# Minibinder design against a Sedimenticola DUF72 protein

The target is a DUF72 domain-containing protein from Sedimenticola, or possibly one domain of it.

Target sequence: MVSELTIGAVGWNHSAWSEQFYPDDLPPEWRLSYYANEFQTVVLPLECWLAGDHEQLDGWREDVSDRFHFVLDITGMAAGDVEAMGPLGRCQAALGDRLAGAVSWMPLTEPVRERVRSRLGEARFLAVTGSLEQEPAVQVAEDGITLCALVAGEAVSDLKSLRSVLESLSVRIRGAVSPMLFFSGRPPPIKVMREAAILWQLLSGLQR

Starting binder, 71 residues: MNIDKVTADSRKELVDIYPAYKQELKEAKDNGEMTAKEARRALHRAIQRLAGLMKQVYERDQLKERGLIPD

Predicted complex (target, then binder):
């Protein structure tokens, strides 16, 4: 059984990716377009999407293909955080079908969950359910249909560790719709992300 | 075909296009949003072409580093 896994990073606008991933003469405002050529999903950190105005969000939507999906990080939102509900709705309206959902890597209270859900439209709300089995460095968030996993890049910097994570994910994501794997770090390790994409293709071919 | 030369040409193209895009954006605020969207799409396509070329260069260099193809 072949499973799709979409690989991306937490954020795209990392200055430390200059000359590693982005050419040094690429203006920063064009990094998303460049990133989206190779990776088809990204997590928008809380402060990033909170600050996004309509023009910026519309530009982000235009910089990616219809197969690209944003995920909003809502970790740490407090109950009654009214200041975030407007921006959340603005992201949903502007990003439209490019918004896969919102993810929380920490438990949220039921009032917060209900308020978030009411602003997401058809986008999903993915809540943390724990770590990947035998991979404590990999957190999992899900809604029963789709799944996001998060790993710090330094936890999978060698090929053996990376392959172990991908093999465990291949079992865990069976039946999931559009599962995603995100790498964090300062910056997320672009070479590891590229290796993960290659390894995943190989694992998928072997499982068929 | 020389992928290094093609990639360098693509980078030069972006350097040349960017000022024109900025000028088109200024004019689009006076003339309507359609012109700005067309200029953005053209630049986006150029960026996508460069990103694809640089990925091919990266993949070639990885194969060379690992001894799977000659230098």
């Amino acid at each position: 059984m072949v499973s799709e896994l979409t690989i991306g990073a937490v954020g795209w606008n990392h200055s430390a990716w200059s000359e590693q991933f982005y050419p040094d003469d690429l203006p920063p405002e064009w990094r998303l377009s460049y990133y989206a050529n190779e990776f088809q999903t990204v997590v928008l950190p809380l402060e990033c999407w909170l600050a996004g105005d309509h023009e910026q969000l519309d530009g982000w939507r235009e910089d990616v293909s219809d197969r690209f999906h944003f995920v909003l990080d809502i970790t740490g939102m407090a109950a009654g955080d009214v200041e975030a509900m407007g921006p959340l709705g603005r992201c949903q309206a502007a990003l439209g079908d490019r918004l896969a959902g919102a993810v929380s890597w920490m438990p949220l209270t039921e009032p917060v969950r209900e308020r978030v859900r009411s602003r997401l439209g058809e986008a999903r709300f993915l809540a943390v359910t724990g770590s990947l089995e035998q991979e404590p460095a990999v957190q999992v968030a899900e809604d029963g249909i789709t799944l996001c996993a998060l790993v710090a890049g330094e936890a999978v910097s060698d090929l053996k560790s990376l392959r172990s994570v991908l093999e465990s994910l291949s079992v865990r994501i069976r039946g999931a719709v559009s599962p995603m794997l995100f790498f964090s770090g300062r910056p997320p390790p672009i070479k590891v992300m590229r290796e993960a994409a290659i390894l995943w293709q190989l694992l998928s071919g072997l499982q068929r | 075909m020389n992928i290094d030369k093609v990639t360098a040409d693509s980078r030069k193209e972006l350097v040349d296009i960017y000022p024109a895009y900025k000028q088109e954006l200024k004019e689009a605020k006076d003339n309507g949003e359609m012109t700005a969207k067309e200029a953005r799409r053209a630049l986006h396509r150029a960026i996508q072409r460069l990103a694809g070329l640089m990925k091919q260069v990266y993949e070639r260099d990885q194969l060379k580093e690992r001894g799977l193809i000659p230098d």

The site combined an acidic loop (P23, D24, D25), a helix bearing W30, S33, Y34, N37 and E38, and a neighboring patch around E62 and D63. Two binder helices faced it. All structures and binding effects here were computed, not measured.

Each mutant carried swaps in the parent, meaning the best binder up to that point.

## 1. R40→H and L50→K

Binder R40 lay against target W30, and L50 against target Y34. Built from the parent, this mutant was predicted to be a much weaker binder. It had no reliable pose, perhaps because lysine put a charge against an aromatic surface.

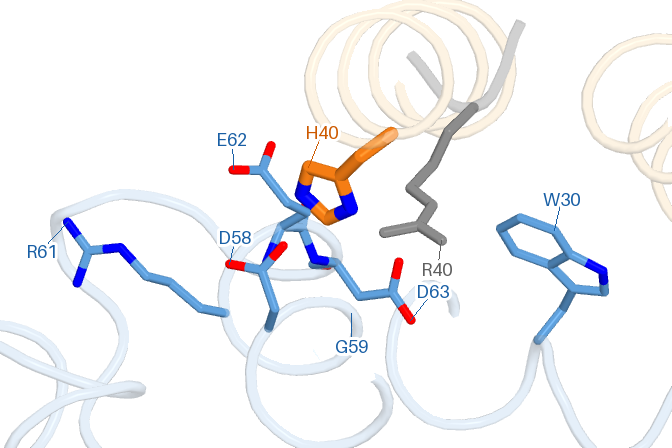
R40→H overlaid on the parent's pose near target W30, E62 and D63, with the old side chain gray, the new one orange and target residues blue. Here and below, any dashes link polar atoms that lie close in one sampled model; some don't hold up in repeat predictions, and the text doesn't count them.

## 2. R11→H and A51→Q

R11 formed salt bridges with target D24 and D25, while A51 sat against target Y34 and N37. The swaps seemed very unfavorable to predicted binding. The model could not place the mutant confidently. Histidine probably lacked arginine's reach and charge, and glutamine may have been too bulky.

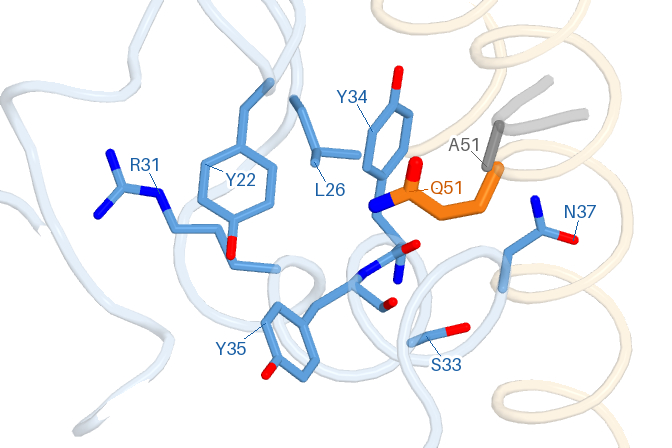
A51→Q overlaid on the parent's pose near target S33, Y34 and N37.

## 3. R11→K and M54→T

R11 paired with the target's loop aspartates, and M54 touched target P23 and Y34. Once the swaps were introduced, the modelled interaction weakened sharply. No dependable pose emerged. Lysine kept the charge but offers fewer hydrogen bonds, and threonine may have left a hydrophobic gap.

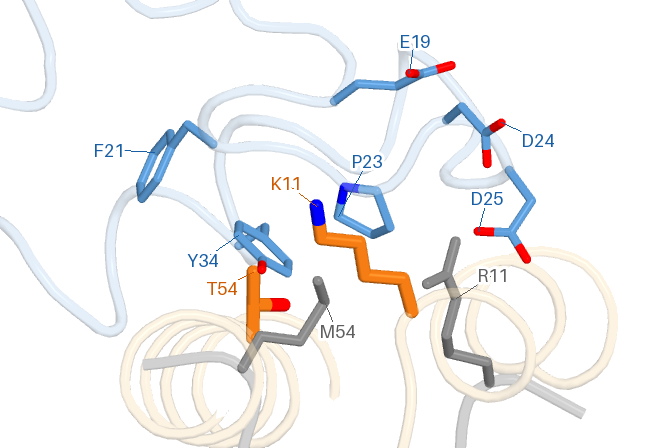
M54→T and R11→K overlaid on the parent's pose near target P23, D24, D25 and Y34.

## 4. Q48→M and L50→R

Q48 hydrogen-bonded to the backbone of target S33 and touched target N37; L50 met target Y34. The computed verdict was greatly reduced binding. The pose was uncertain. Methionine could not supply that hydrogen bond, and position 50 again received a charge, so either swap could have been responsible.

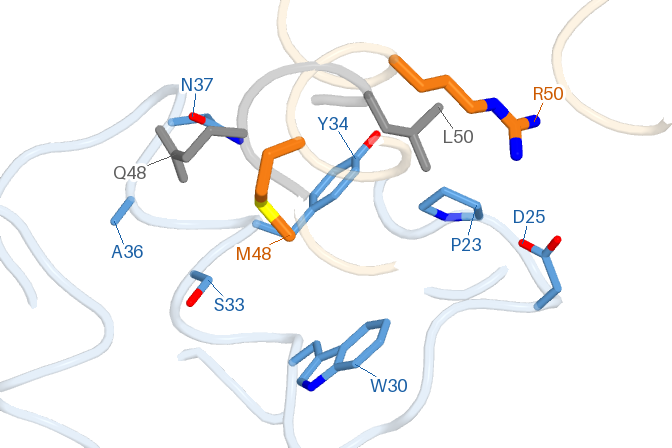
Q48→M and L50→R near target W30, S33, Y34 and N37.

## 5. S10→T and V15→I

S10, in a loop, had no lasting target contact, and V15, on helix 1, only grazed target D25. This mutant was predicted to bind much more strongly and became the parent. T10 stayed clear, while I15 rested on target D25 and W30. Binder L14 gained target W30 and R40 gained target E62, though L50 lost target Y34. Isoleucine's extra carbon plausibly filled a gap, but neither swap was tested alone.

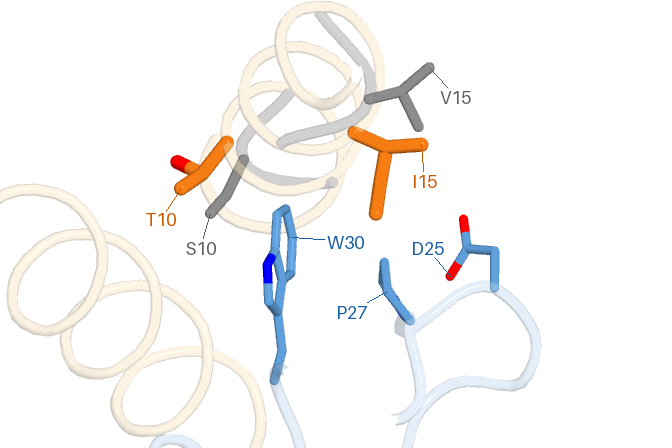
V15→I and S10→T, with target D25, P27 and W30.

## 6. K37→R and G52→L

K37 brushed target E62, and G52 brushed target N37. The pair appeared highly unfavorable to predicted binding. Neither new side chain held a contact. Binder H44 gained hydrogen bonds to target E62 and D63, but Y18 lost target P27 and E29, and R40 lost target G59. These indirect changes offered no clear cause.

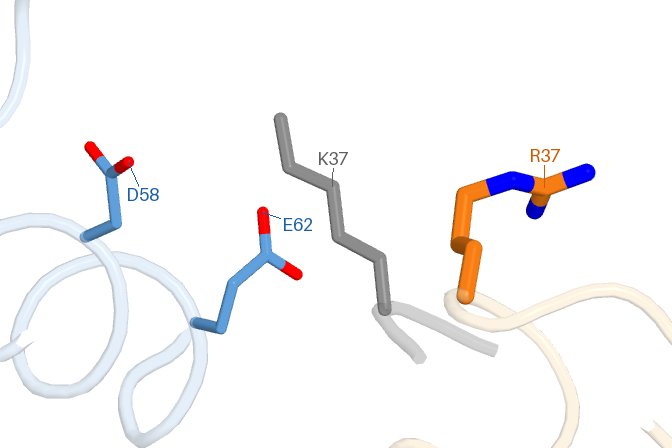
K37→R near target D58 and E62.

## 7. K22→V and I47→V

K22 lightly met target E29, and I47 nestled against target W30, S33 and Y34. With both valines in place, the computed interaction weakened greatly. V22 made no stable contact, while V47 kept the same partners. The contacts explained little, although the smaller V47 may have fitted more loosely.

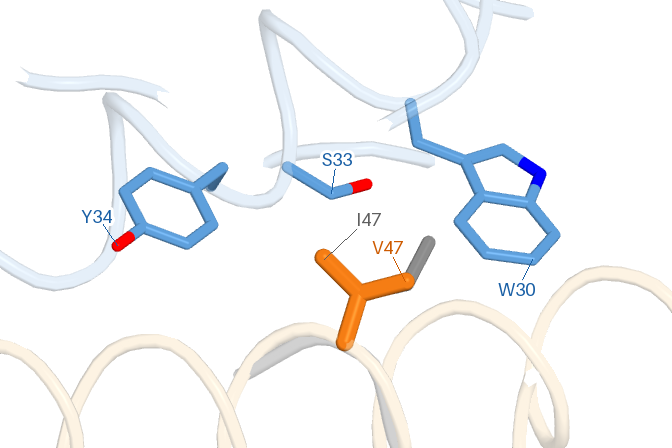
I47→V beside target W30, S33 and Y34.

## 8. R11→M and K22→A

R11 touched target P23 and bridged to D24 and D25; K22 skimmed target E29. The verdict was a large predicted loss of binding. No trustworthy pose remained, probably because both swaps removed positive charge facing acidic residues.

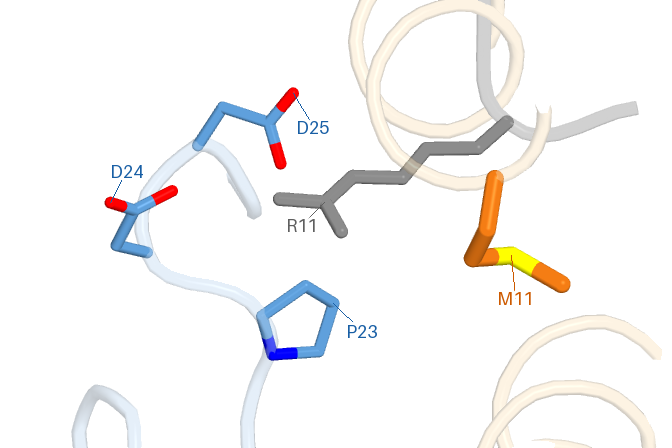
R11→M overlaid on the parent's pose near target P23, D24 and D25.

## 9. I15→K and Q48→S

I15 rested on target D25 and W30, and Q48 hydrogen-bonded to the target's S33 backbone. The mutant came out as a far weaker predicted binder. Its placement was unresolved. Lysine may have disturbed the hydrophobic contact, and serine was probably too short to replace glutamine.

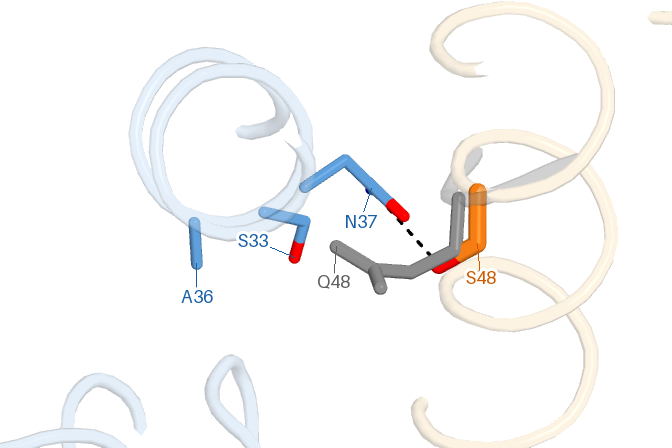
Q48→S near target S33, A36 and N37.

## 10. L14→R and A51→V

L14 leaned on target W30, and A51 on target Y34 and N37. These swaps looked strongly unfavorable to modelled binding. The pose shifted, with R14 only grazing target W30 and V51 meeting W30, S33 and Y34. Binder K22 and R40 gained salt bridges to target E29 and D58, respectively, but R11 lost its bridge to target D24. Extra bulk may have displaced the helices.

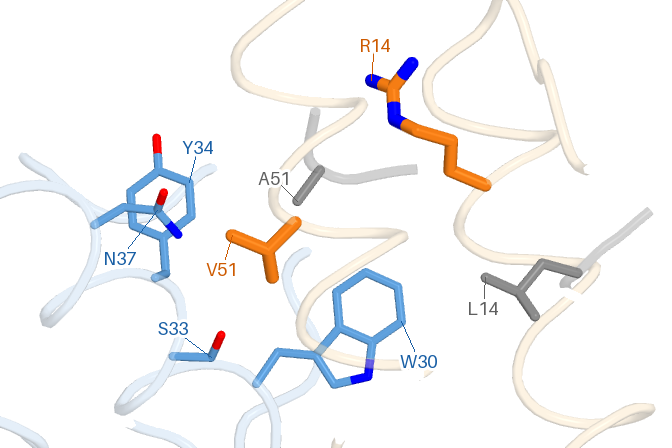
A51→V and L14→R near target W30, S33, Y34 and N37, with the parent overlaid on the new pose.

## 11. R40→I and K55→A

R40 contacted target G59 and E62 and formed a salt bridge with D63; K55 lay against target E38. After these swaps, the predicted interaction weakened severely. The model found no convincing pose, plausibly because the binder had lost positive charge at both acidic patches.

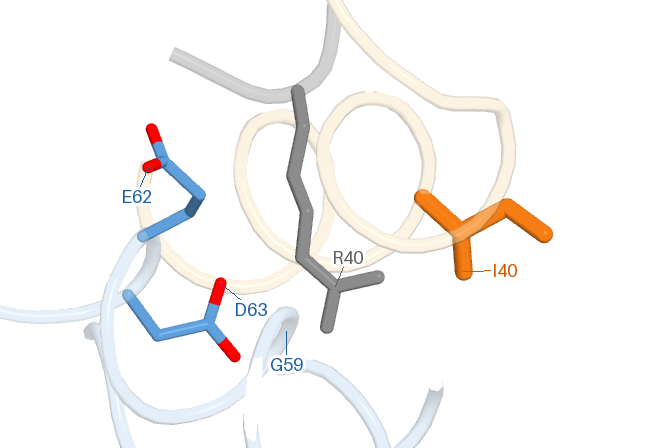
R40→I overlaid on the parent's pose near target G59, E62 and D63.

## 12. K29→E and Q62→D

K29 formed a salt bridge with target E55, whereas binder Q62 had no regular partner. The computed verdict was improved binding, and this mutant became the parent. Neither new residue kept a target contact, but the pose shifted. Binder H44 gained target G59, E62 and a hydrogen bond to D63, while L14, Y18 and R40 lost target W30, P27 and G59, respectively. Removing the E55 bridge may have let the binder settle differently.

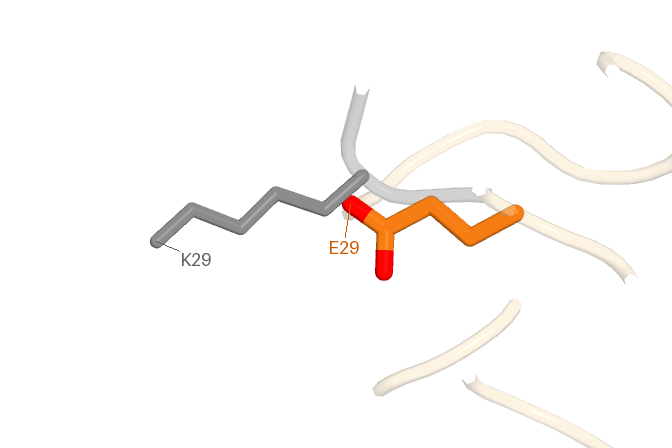
K29→E, with the previous parent overlaid on the new pose and no target residue close enough to draw.

## 13. I47→L and E59→D

I47 lay on target W30, and binder E59 sat near the like-charged target E38. The mutant was predicted to be the weaker binder. L47 still met target W30 and D59 had no steady partner, but binder Y18 lost target E29. Leucine's different branching may have outweighed any relief of charge repulsion.

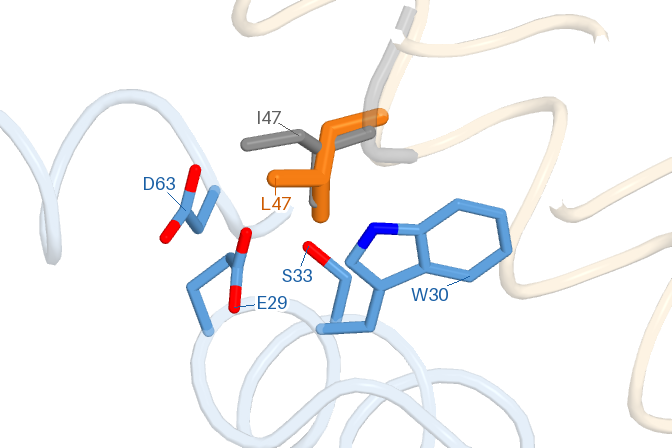
I47→L near target E29, W30, S33 and D63.

## 14. I15→V and D62→Q

I15 touched target D25, and binder D62 had no consistent contact. Restoring the starting residues seemed inconsequential for predicted binding, and the parent was kept. V15 grazed target D25, P27 and W30, while Q62 stayed clear. Unless the swaps offset each other, isoleucine mattered little in this pose, and K29→E was the likelier source of mutant 12's gain.

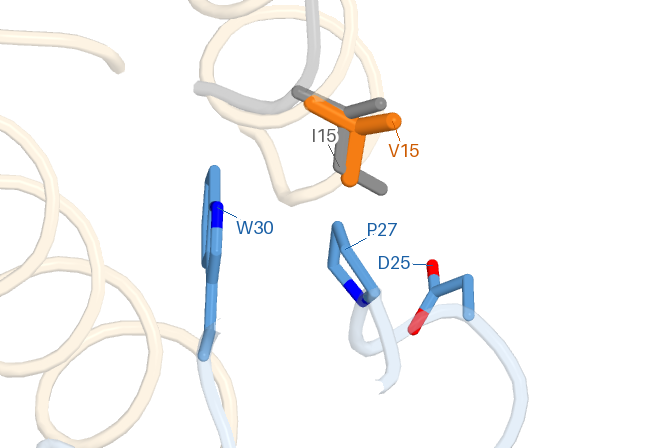
I15→V beside target D25, P27 and W30.

## 15. A51→I and M54→W

A51 sat against target S33 and Y34, and M54 reached target P23, D25, L26, W30 and Y34. With the swaps introduced, the modelled interaction weakened markedly. I51 added target W30, but W54 lost L26 and Y34. Binder Q48 lost target D63 and V64, and K55 lost target N37. The larger side chains probably kept helix 2 from seating closely.

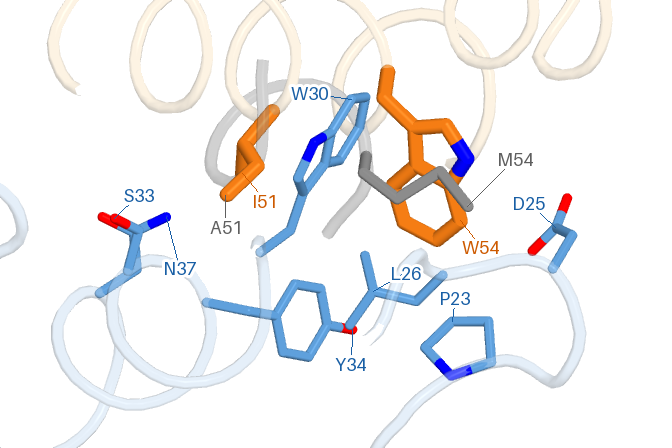
M54→W and A51→I near target P23, L26, W30 and Y34.

## 16. Y18→F and M54→R

Y18 lay along target E29 and W30, and M54 nestled between the target's loop and aromatic residues. The verdict was sharply reduced binding in the prediction. No credible pose was found. Burying arginine seemed the likelier problem, though the lost tyrosine hydroxyl may have contributed.

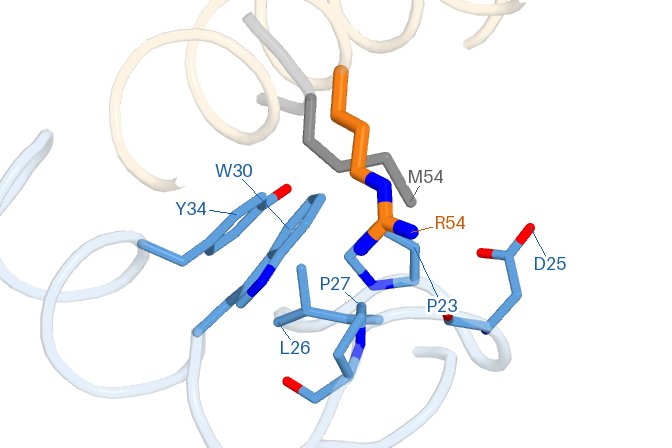
M54→R overlaid on the parent's pose near target P23, L26, W30 and Y34.

## 17. L50→M and K55→F

L50 touched target W30. K55 lay along target Y34 and N37 and formed a salt bridge with E38, close to the like-charged R194. This mutant was a much weaker predicted binder than the parent. M50 kept target W30, and F55 kept Y34, N37 and E38 but could form no salt bridge, a likely cost. Binder M54 also lost target P23, and Q48's backbone hydrogen bond moved from target E62 to V64.

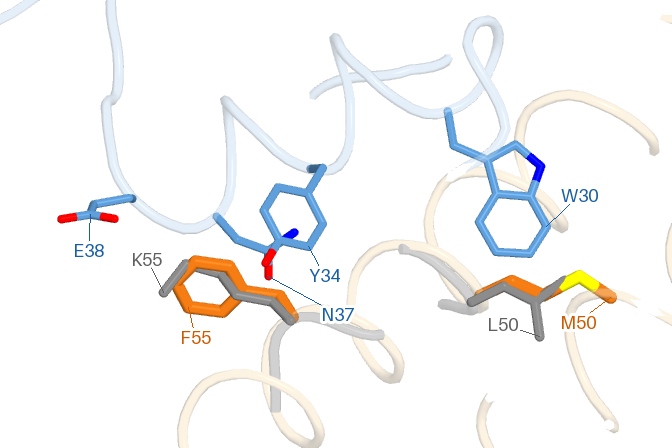
K55→F and L50→M near target W30, Y34, N37 and E38.

## The final design and what the target wants

The best design was mutant 12, carrying S10→T, V15→I, K29→E and Q62→D. It had a confidently modelled interface and was predicted to bind far better than the start.

Final sequence: MNIDKVTADTRKELIDIYPAYKQELKEAEDNGEMTAKEARRALHRAIQRLAGLMKQVYERDDLKERGLIPD

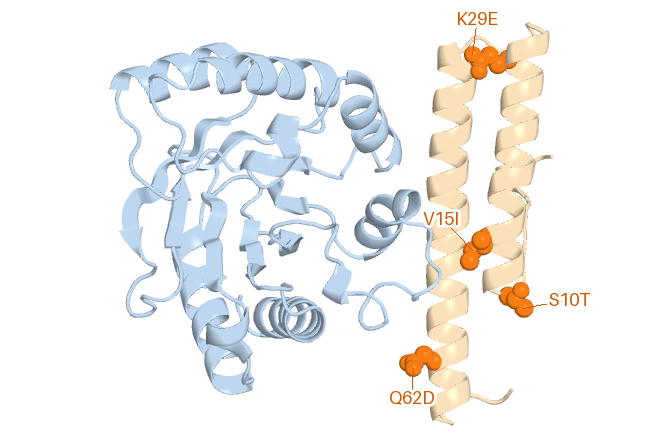
The final complex, with the target pale blue, the binder pale orange and side chains that differ from the start as orange spheres.

Because swaps came in pairs, preferences at single positions remained inferences. The predictions favored a closely fitted hydrophobic face against target P23, W30 and Y34: binder Y18, I47, L50, a small A51 and a flexible M54, with isoleucine or valine at 15.

Around that face, they favored positive side chains opposite the target's acids, notably R11 at D24 and D25, and K55 at E38. Binder R41, H44 and Q48 supplied polar contacts to target E62 and D63, although positions 41 and 44 were never varied.

The predictions argued against charge at binder positions 14, 15, 50 or 54, extra bulk at 51 or 54, and replacing R11, R40, I47, Q48 or K55. Both predicted gains came from swaps outside the central hydrophobic contacts.